Side-chain requirements of a nanobody against acyl-coenzyme A thioesterase 13

The site examined on acyl-coenzyme A thioesterase 13 from Cucujiformia posed a mixed chemical problem. Its helices and loops placed hydrophobic side chains beside charged and polar ones, so a binder had to cover nonpolar surface without burying polar groups unpaired. Every structure and outcome described here was computed, and none was measured.

Target sequence: MSFGRTASQLNNYVKATKAFEKVLEKVTIISLEDGNCTAEMKVSKEHTNPLGGLHGGFSATLVDSISSFALVSHKNGAIPSVSVDIHITYLKGAKLDDEITIDARTIKTGKSLAFLEVLIKNKSTGELLVKGNHTKFFMHNI

Starting nanobody: QVQLVESGGGLVQAEGSLRLSCLVSGDITNVFSIGWYRQAPGKQREFVARIVNDVLDFYADSVRGRFTISKDNSKKTLYLQMGSLQPEDTAVYYCRLVKLQSYWGQGTQVTVSS

Predicted structure:
């Protein structure tokens, strides 16, 4: 057993879902606990832009979804929430067959807001490719 | 209107086990979460365990490894299997379902004697 229980549950979900998260079917969740989520993926053709690089929109989807998984694993974060903003800084590209890591962390939870950070790196070199910040609003009235 | 009815509480000796049930009048799929909370005398209600998005199980640190949450969608029932019970687990246990709003049960008393 190389993954924790909740990471295994999430891996099964993304492979089986019909919802938008199906685009993450080739992502492997490595850990999901205590407000943090780490994941890995090998860049496949469906993740590339027309020039063969990792698509910026797909990178933004990784920031959005992986940080949202991280948040629901936080003791204070399993409350329905919606995105307020997502800020993406694209620092370097990745290309077909590159392996990337996605590391999402819950930086802070307040009464109404959660602040999340995502780093996407080249797995073999450790080089930072994308930095994301994600602010979510808790819907306590639900 | 969704109604939740807890059962299975009672008096048990330390290191014992209990299984709580929560019968829900409506569907327990397509909800944000369903879970258990507890409130000991003189304390605030606290999170125990929940299932988020039908697939992800989370536990409070104080119960991890001792309690197991599960559900049976066809029976519309949520369960909490409680093992290795200690006097500190004494509380009223509440079932909660979160969809468009939160729905709470009336609670079931669990008393763990030393």
């Amino acid at each position: 057993m190389s993954f924790g229980r909740t990471a295994s549950q999430l891996n099964n979900y993304v492979k089986a879902t019909k919802a938008f998260e199906k685009v993450l079917e080739k992502v492997t969740i490595i850990s999901l606990e205590d407000g943090n989520c780490t994941a890995e993926m090998k860049v496949s053709k469906e993740h590339t832009n027309p020039l063969g690089g990792l698509h910026g929109g797909f990178s933004a989807t990784l920031v959005d979804s992986i940080s949202s998984f991280a948040l629901v694993s936080h003791k204070n974060g399993a409350i329905p929430s919606v995105s307020v903003d997502i800020h993406i800084t694209y620092l370097k590209g990745a290309k077909l067959d590159d392996e990337i890591t996605i590391d999402a962390r819950t930086i802070k939870t307040g009464k109404s807001l959660a602040f999340l950070e995502v780093l996407i790196k080249n797995k073999s070199t450790g080089e930072l490719l994308v930095k994301g910040n994600h602010t979510k609003f808790f819907m306590h009235n639900i | 209107q969704v109604q939740l009815v807890e059962s299975g509480g009672g008096l048990v000796q330390a290191e014992g086990s209990l299984r709580l049930s929560c019968l829900v009048s409506g569907d327990i799929t397509n909800v944000f979460s369903i879970g258990w909370y507890r409130q000991a005398p003189g304390k605030q209600r606290e999170f125990v365990a929940r299932i988020v998005n039908d697939v992800l199980d989370f536990y409070a640190d104080s119960v991890r490894g001792r309690f197991t949450i599960s559900k049976d969608n066809s029976k519309k029932t949520l369960y909490l299997q409680m093992g290795s019970l200690q006097p500190e687990d004494t509380a009223v246990y509440y079932c909660r379902l979160v969809k468009l709003q939160s729905y709470w049960g009336q609670g079931t008393q669990v008393t763990v004697s030393s």

Residues were numbered sequentially along each chain, without an antibody numbering scheme. Each trial mutated the nanobody and was compared with the parent, the best design up to that point.

In the first trial, L56I+V98F gave a large predicted loss. Leu56 in CDR2 had packed against target Gln9 and Leu10, and Val98 in CDR3 against target Pro80, but the variant could not be placed with confidence. Either the branching of isoleucine near the backbone or the bulk of phenylalanine might have spoiled the fit.

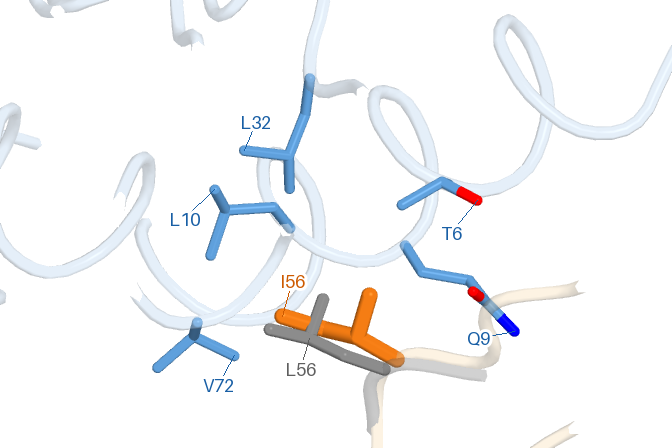
L56I near target Gln9 and Leu10, with the old side chain in gray, the new in orange and target residues in blue. These views use one predicted model apiece and draw its polar contacts as dashes; only those that persist from model to model count as bonds in the text.

V98F+Q101I was predicted to be harmless but no improvement, and the parent was kept. Phe98 touched target Ile79 as well as Pro80, while Ile101, like the glutamine before it, only grazed target Asn141 and Ile142. This tolerance of Phe98 suggested that L56I had caused the preceding loss.

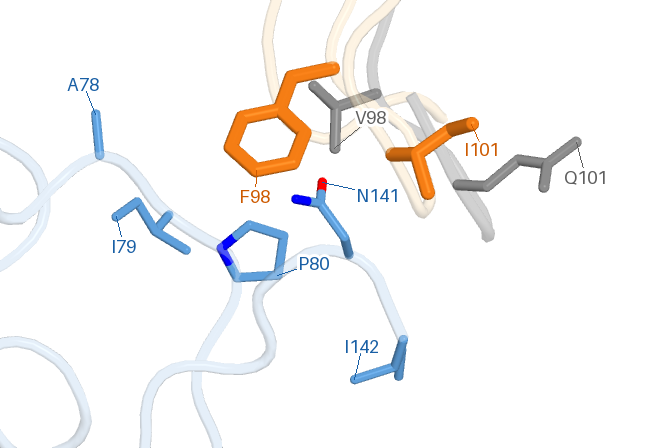
V98F+Q101I near target Ile79, Pro80, Asn141 and Ile142.

S102R was disfavored by the calculation. Ser102 in CDR3 had made no consistent contact with the target, and the arginine variant had no reliable pose, so the contacts left this result unexplained.

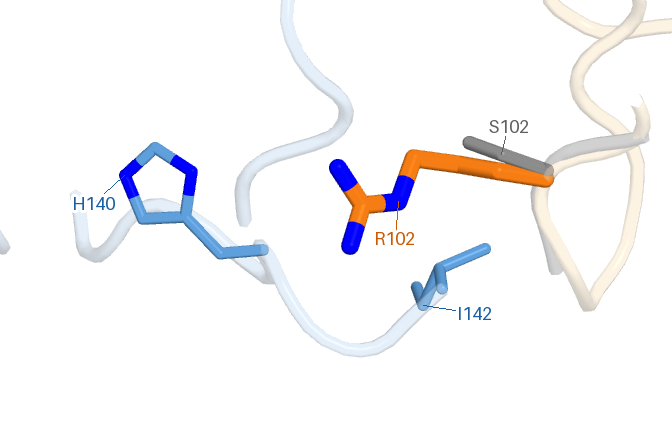
S102R laid onto the parent's pose, near target His140 and Ile142.

With N53R+R96S, the modelled interface improved, and the variant became the parent. Asn53 in CDR2 had lacked a steady partner, whereas Arg53 formed a hydrogen bond to target Tyr13 and a salt bridge with Glu21. Its length and positive charge plausibly suited this polar patch. Position 96 in CDR3 made no lasting contact before or after, although the two mutations were never tested separately.

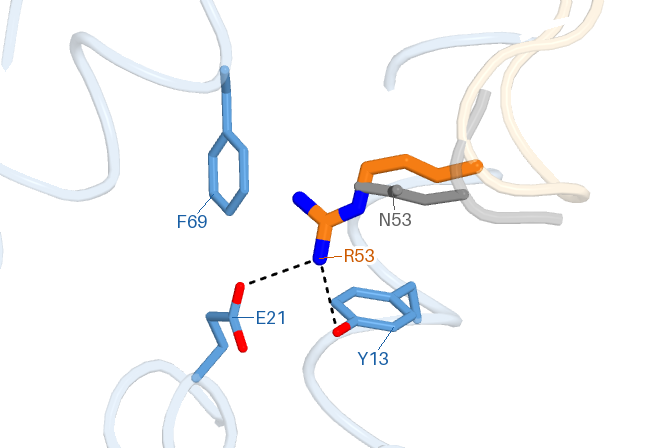
N53R near target Tyr13, Glu21 and Phe69.

F32Y+R50V was strongly disfavored and left no dependable pose. Phe32 in CDR1 had rested on target Ala78, Ile79 and Pro80, while Arg50 in CDR2 had packed on Ala78 and bonded to the backbone of target Lys75. Tyrosine brought a hydroxyl to a nonpolar patch, and valine could not supply arginine's hydrogen bond. Either could have mattered.

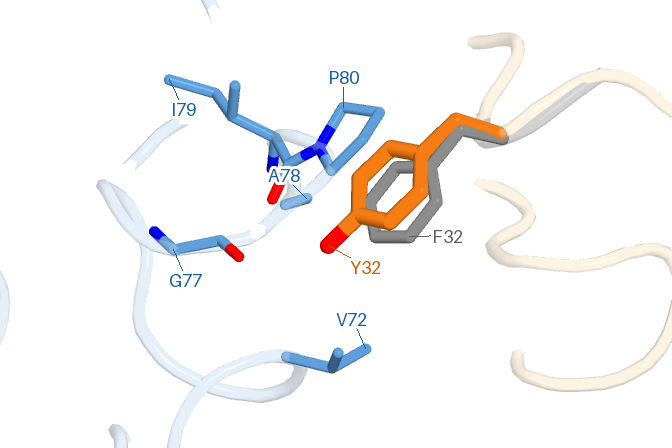
F32Y laid onto the parent's pose, near target Ala78, Ile79 and Pro80.

F32D on its own was expected to make a much weaker binder. The ring that had covered target Ala78, Ile79 and Pro80 gave way to a small carboxylate, and no convincing complex emerged. Lost packing and the cost of stripping water from a charge were the likely reasons.

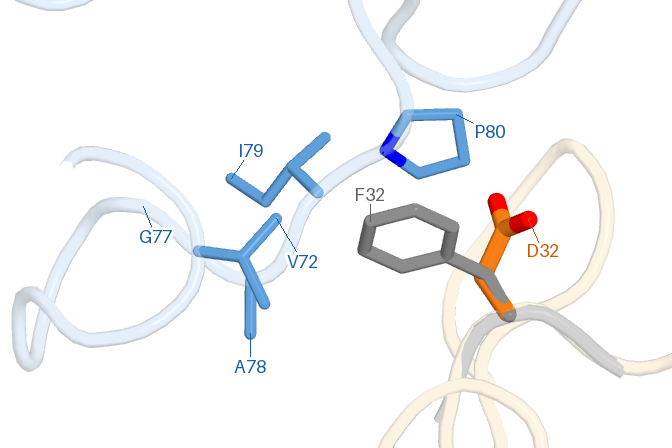
F32D laid onto the parent's pose, near target Ala78, Ile79 and Pro80.

For S33M+V55H, the calculation returned a large loss. Ser33 in CDR1 had lightly brushed target Ala78, and the backbone of Val55 in CDR2 had bonded to target Gln9. The variant's placement was uncertain, so crowding by methionine could not be distinguished from a poor fit of the polar histidine.

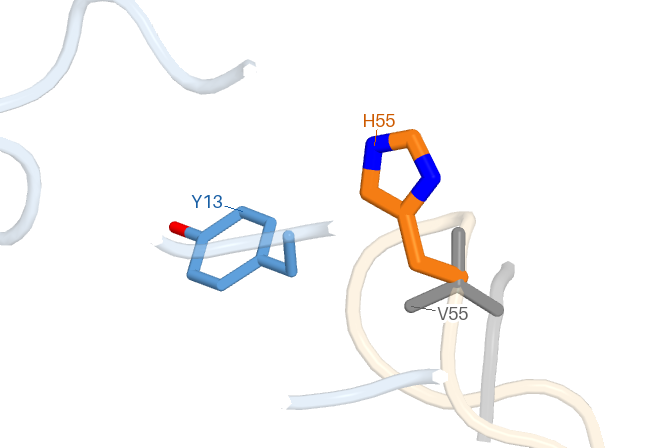
V55H near target Tyr13.

D57T was predicted to be helpful and was carried forward. Asp57 in CDR2 had formed a salt bridge with target Arg5 and packed against Gln9. Threonine gave up these contacts but retained the backbone hydrogen bonds to target Thr6 and Gln9, along with a further bond to Gln9. A neutral hydroxyl may have been cheaper to bury than a carboxylate, outweighing the lost ion pair.

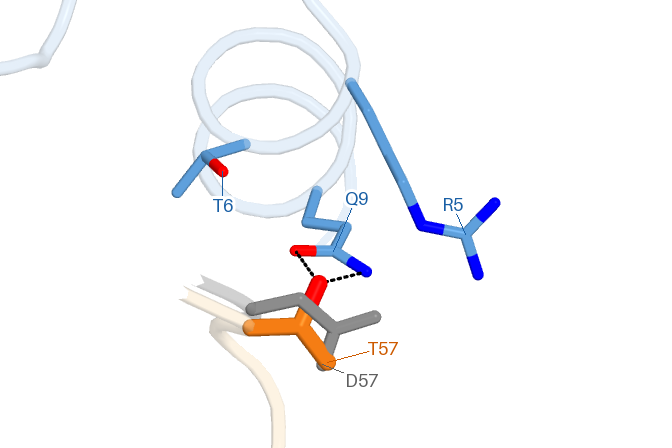
D57T near target Arg5, Thr6 and Gln9.

T29S+V55Y produced a predicted gain and became the new parent. Val55 had packed on target Gln9 and Tyr13, and the larger Tyr55 also reached Leu10, consistent with a flat ring covering more of the helix. Position 29 in CDR1 had no stable contact in either form, and nanobody Val98 lost its hold on target Pro80. Neither mutation's share of the gain was isolated.

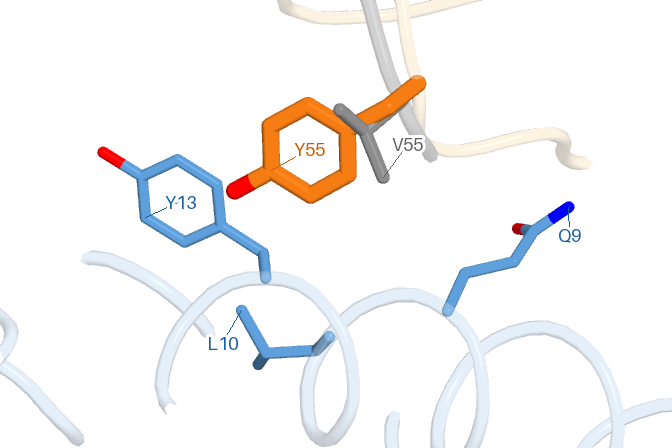
V55Y near target Gln9, Leu10 and Tyr13.

Under F32L, the modelled interface deteriorated sharply. Phe32 by now spanned target Val72, Ala78, Ile79 and Pro80, of which leucine retained only Pro80. New packing of nanobody Tyr59 on target Arg5 did not compensate. Hydrophobicity alone was apparently insufficient, and the patch seemed to need the breadth of the ring.

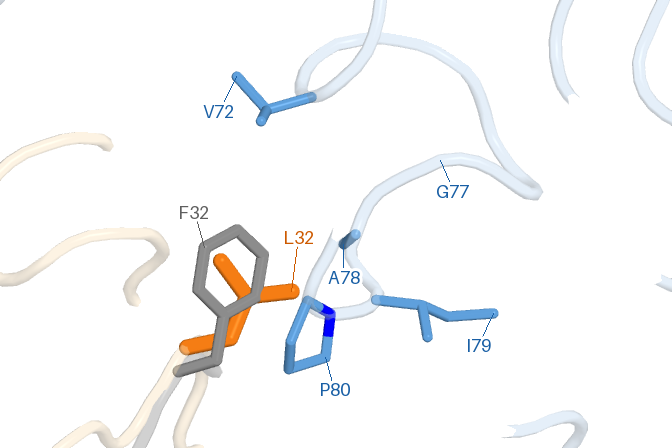
F32L near target Val72, Ala78, Ile79 and Pro80.

Y55R+L56G was predicted to be very harmful. The pose shifted, and Arg55 left tyrosine's contacts with target Gln9, Leu10 and Tyr13 to pack on Phe69 and Val72. It formed a salt bridge with target Glu21, but nanobody Arg53 lost its own, so one ion pair merely replaced another. Gly56 scarcely reached target Thr6 and Gln9, where leucine had packed on both and on Leu10.

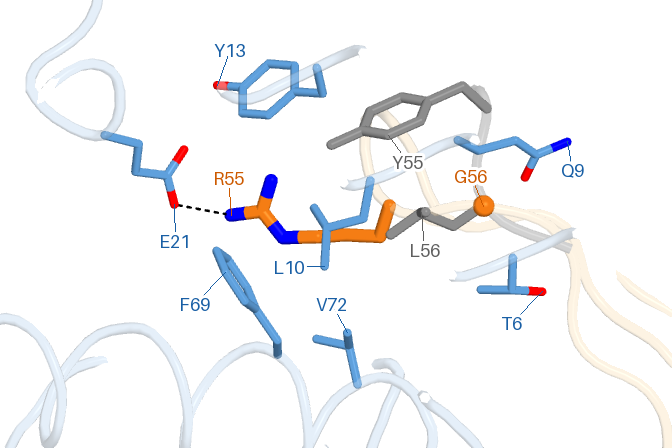
Y55R+L56G with the parent laid onto the new pose, near target Gln9, Leu10, Tyr13 and Glu21.

The calculation weighed heavily against S33V+L56H, which had no trustworthy pose. Ser33 had been hydrogen bonded to the backbone of target Ala78, a role that a valine side chain cannot fill. Histidine meanwhile put a polar ring where Leu56 had packed against target Thr6, Gln9 and Leu10. Both were plausible liabilities.

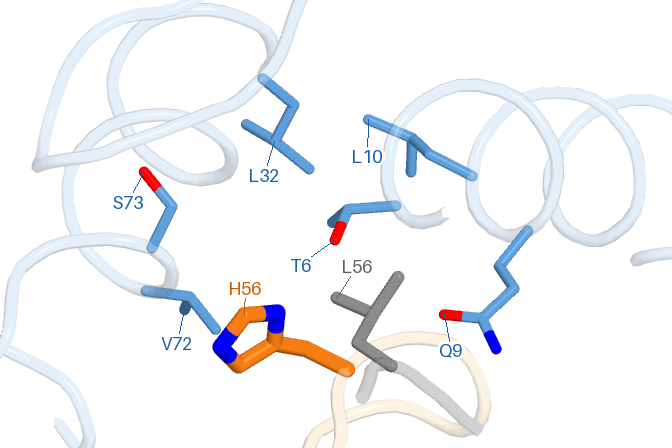
L56H near target Thr6, Gln9 and Leu10.

F32L+L56F was likewise expected to bind far more weakly. It altered both the Phe32 contact with target Val72 and Ala78 to Pro80 and the Leu56 contact with the target helix, leaving the complex poorly defined. Since F32L had been damaging alone, little could be inferred about Phe56.

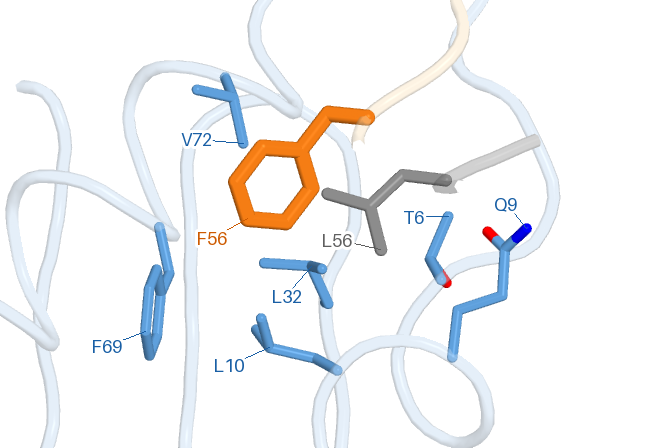
L56F near target Thr6, Leu10 and Leu32.

A large predicted loss also followed F32T+F58K, with no credible binding mode. Phe32 had covered its usual patch, and Phe58 in CDR2 had lain against target Thr6, Leu32 and Ser73. Replacing these rings with a small polar residue and a flexible cation probably removed too much packing, though the blame could not be divided.

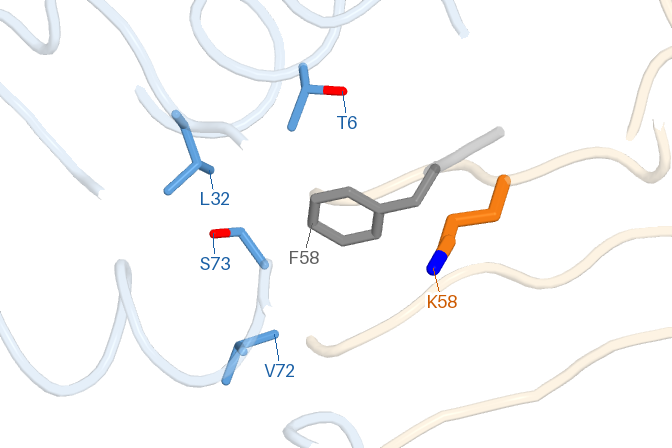
F32T+F58K, showing position 58 near target Thr6, Leu32 and Ser73.

S33T was favored by the calculation and retained. Threonine preserved serine's hydrogen bond to the backbone of target Ala78, and its added methyl group may have adjusted how the loops sat. Elsewhere, nanobody Val52 gained packing on target Val72, and Thr57 exchanged its bond to target Thr6 for bonds to Arg5. Nanobody Leu56 lost contact with target Thr6 and Gln9.

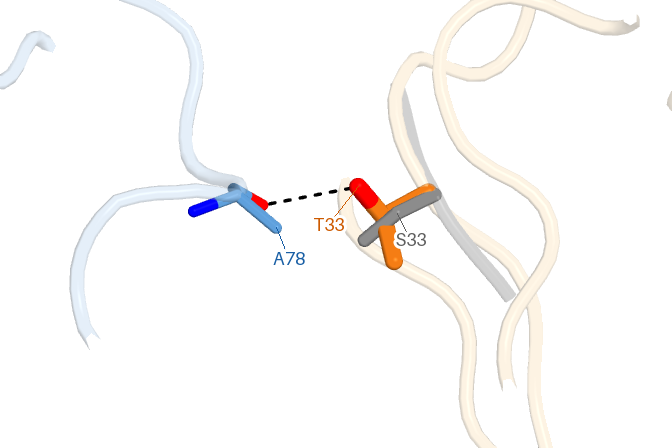
S33T near target Ala78.

The best design overall carried T29S+S33T+N53R+V55Y+D57T+R96S. It had a confidently modelled interface and was expected to be a much stronger binder than the starting nanobody.

Final nanobody: QVQLVESGGGLVQAEGSLRLSCLVSGDISNVFTIGWYRQAPGKQREFVARIVRDYLTFYADSVRGRFTISKDNSKKTLYLQMGSLQPEDTAVYYCSLVKLQSYWGQGTQVTVSS

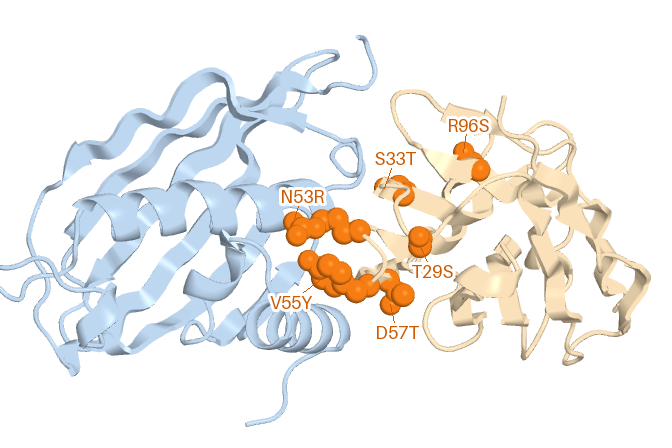
The final complex, with the target in pale blue, the nanobody in pale orange and side chains that differ from the start as orange spheres.

Taken together, the predictions favored an interface carried by CDR1 and CDR2. The clearest preference was for phenylalanine at nanobody position 32, over target Val72 and Ala78 to Pro80. Small, neutral hydroxyl-bearing residues suited the hydrogen-bonding positions, with Thr33 at the target Ala78 backbone and Thr57 at target Arg5 and Gln9. On evidence from paired mutations, the models also favored Arg53 facing target Tyr13 and Glu21, Tyr55 along the same helix as Tyr13, and retention of Arg50, Leu56 and Phe58. They argued against shrinking or charging position 32, placing arginine at 102, and giving up hydrophobic packing for a salt bridge to a target residue that already had a partner.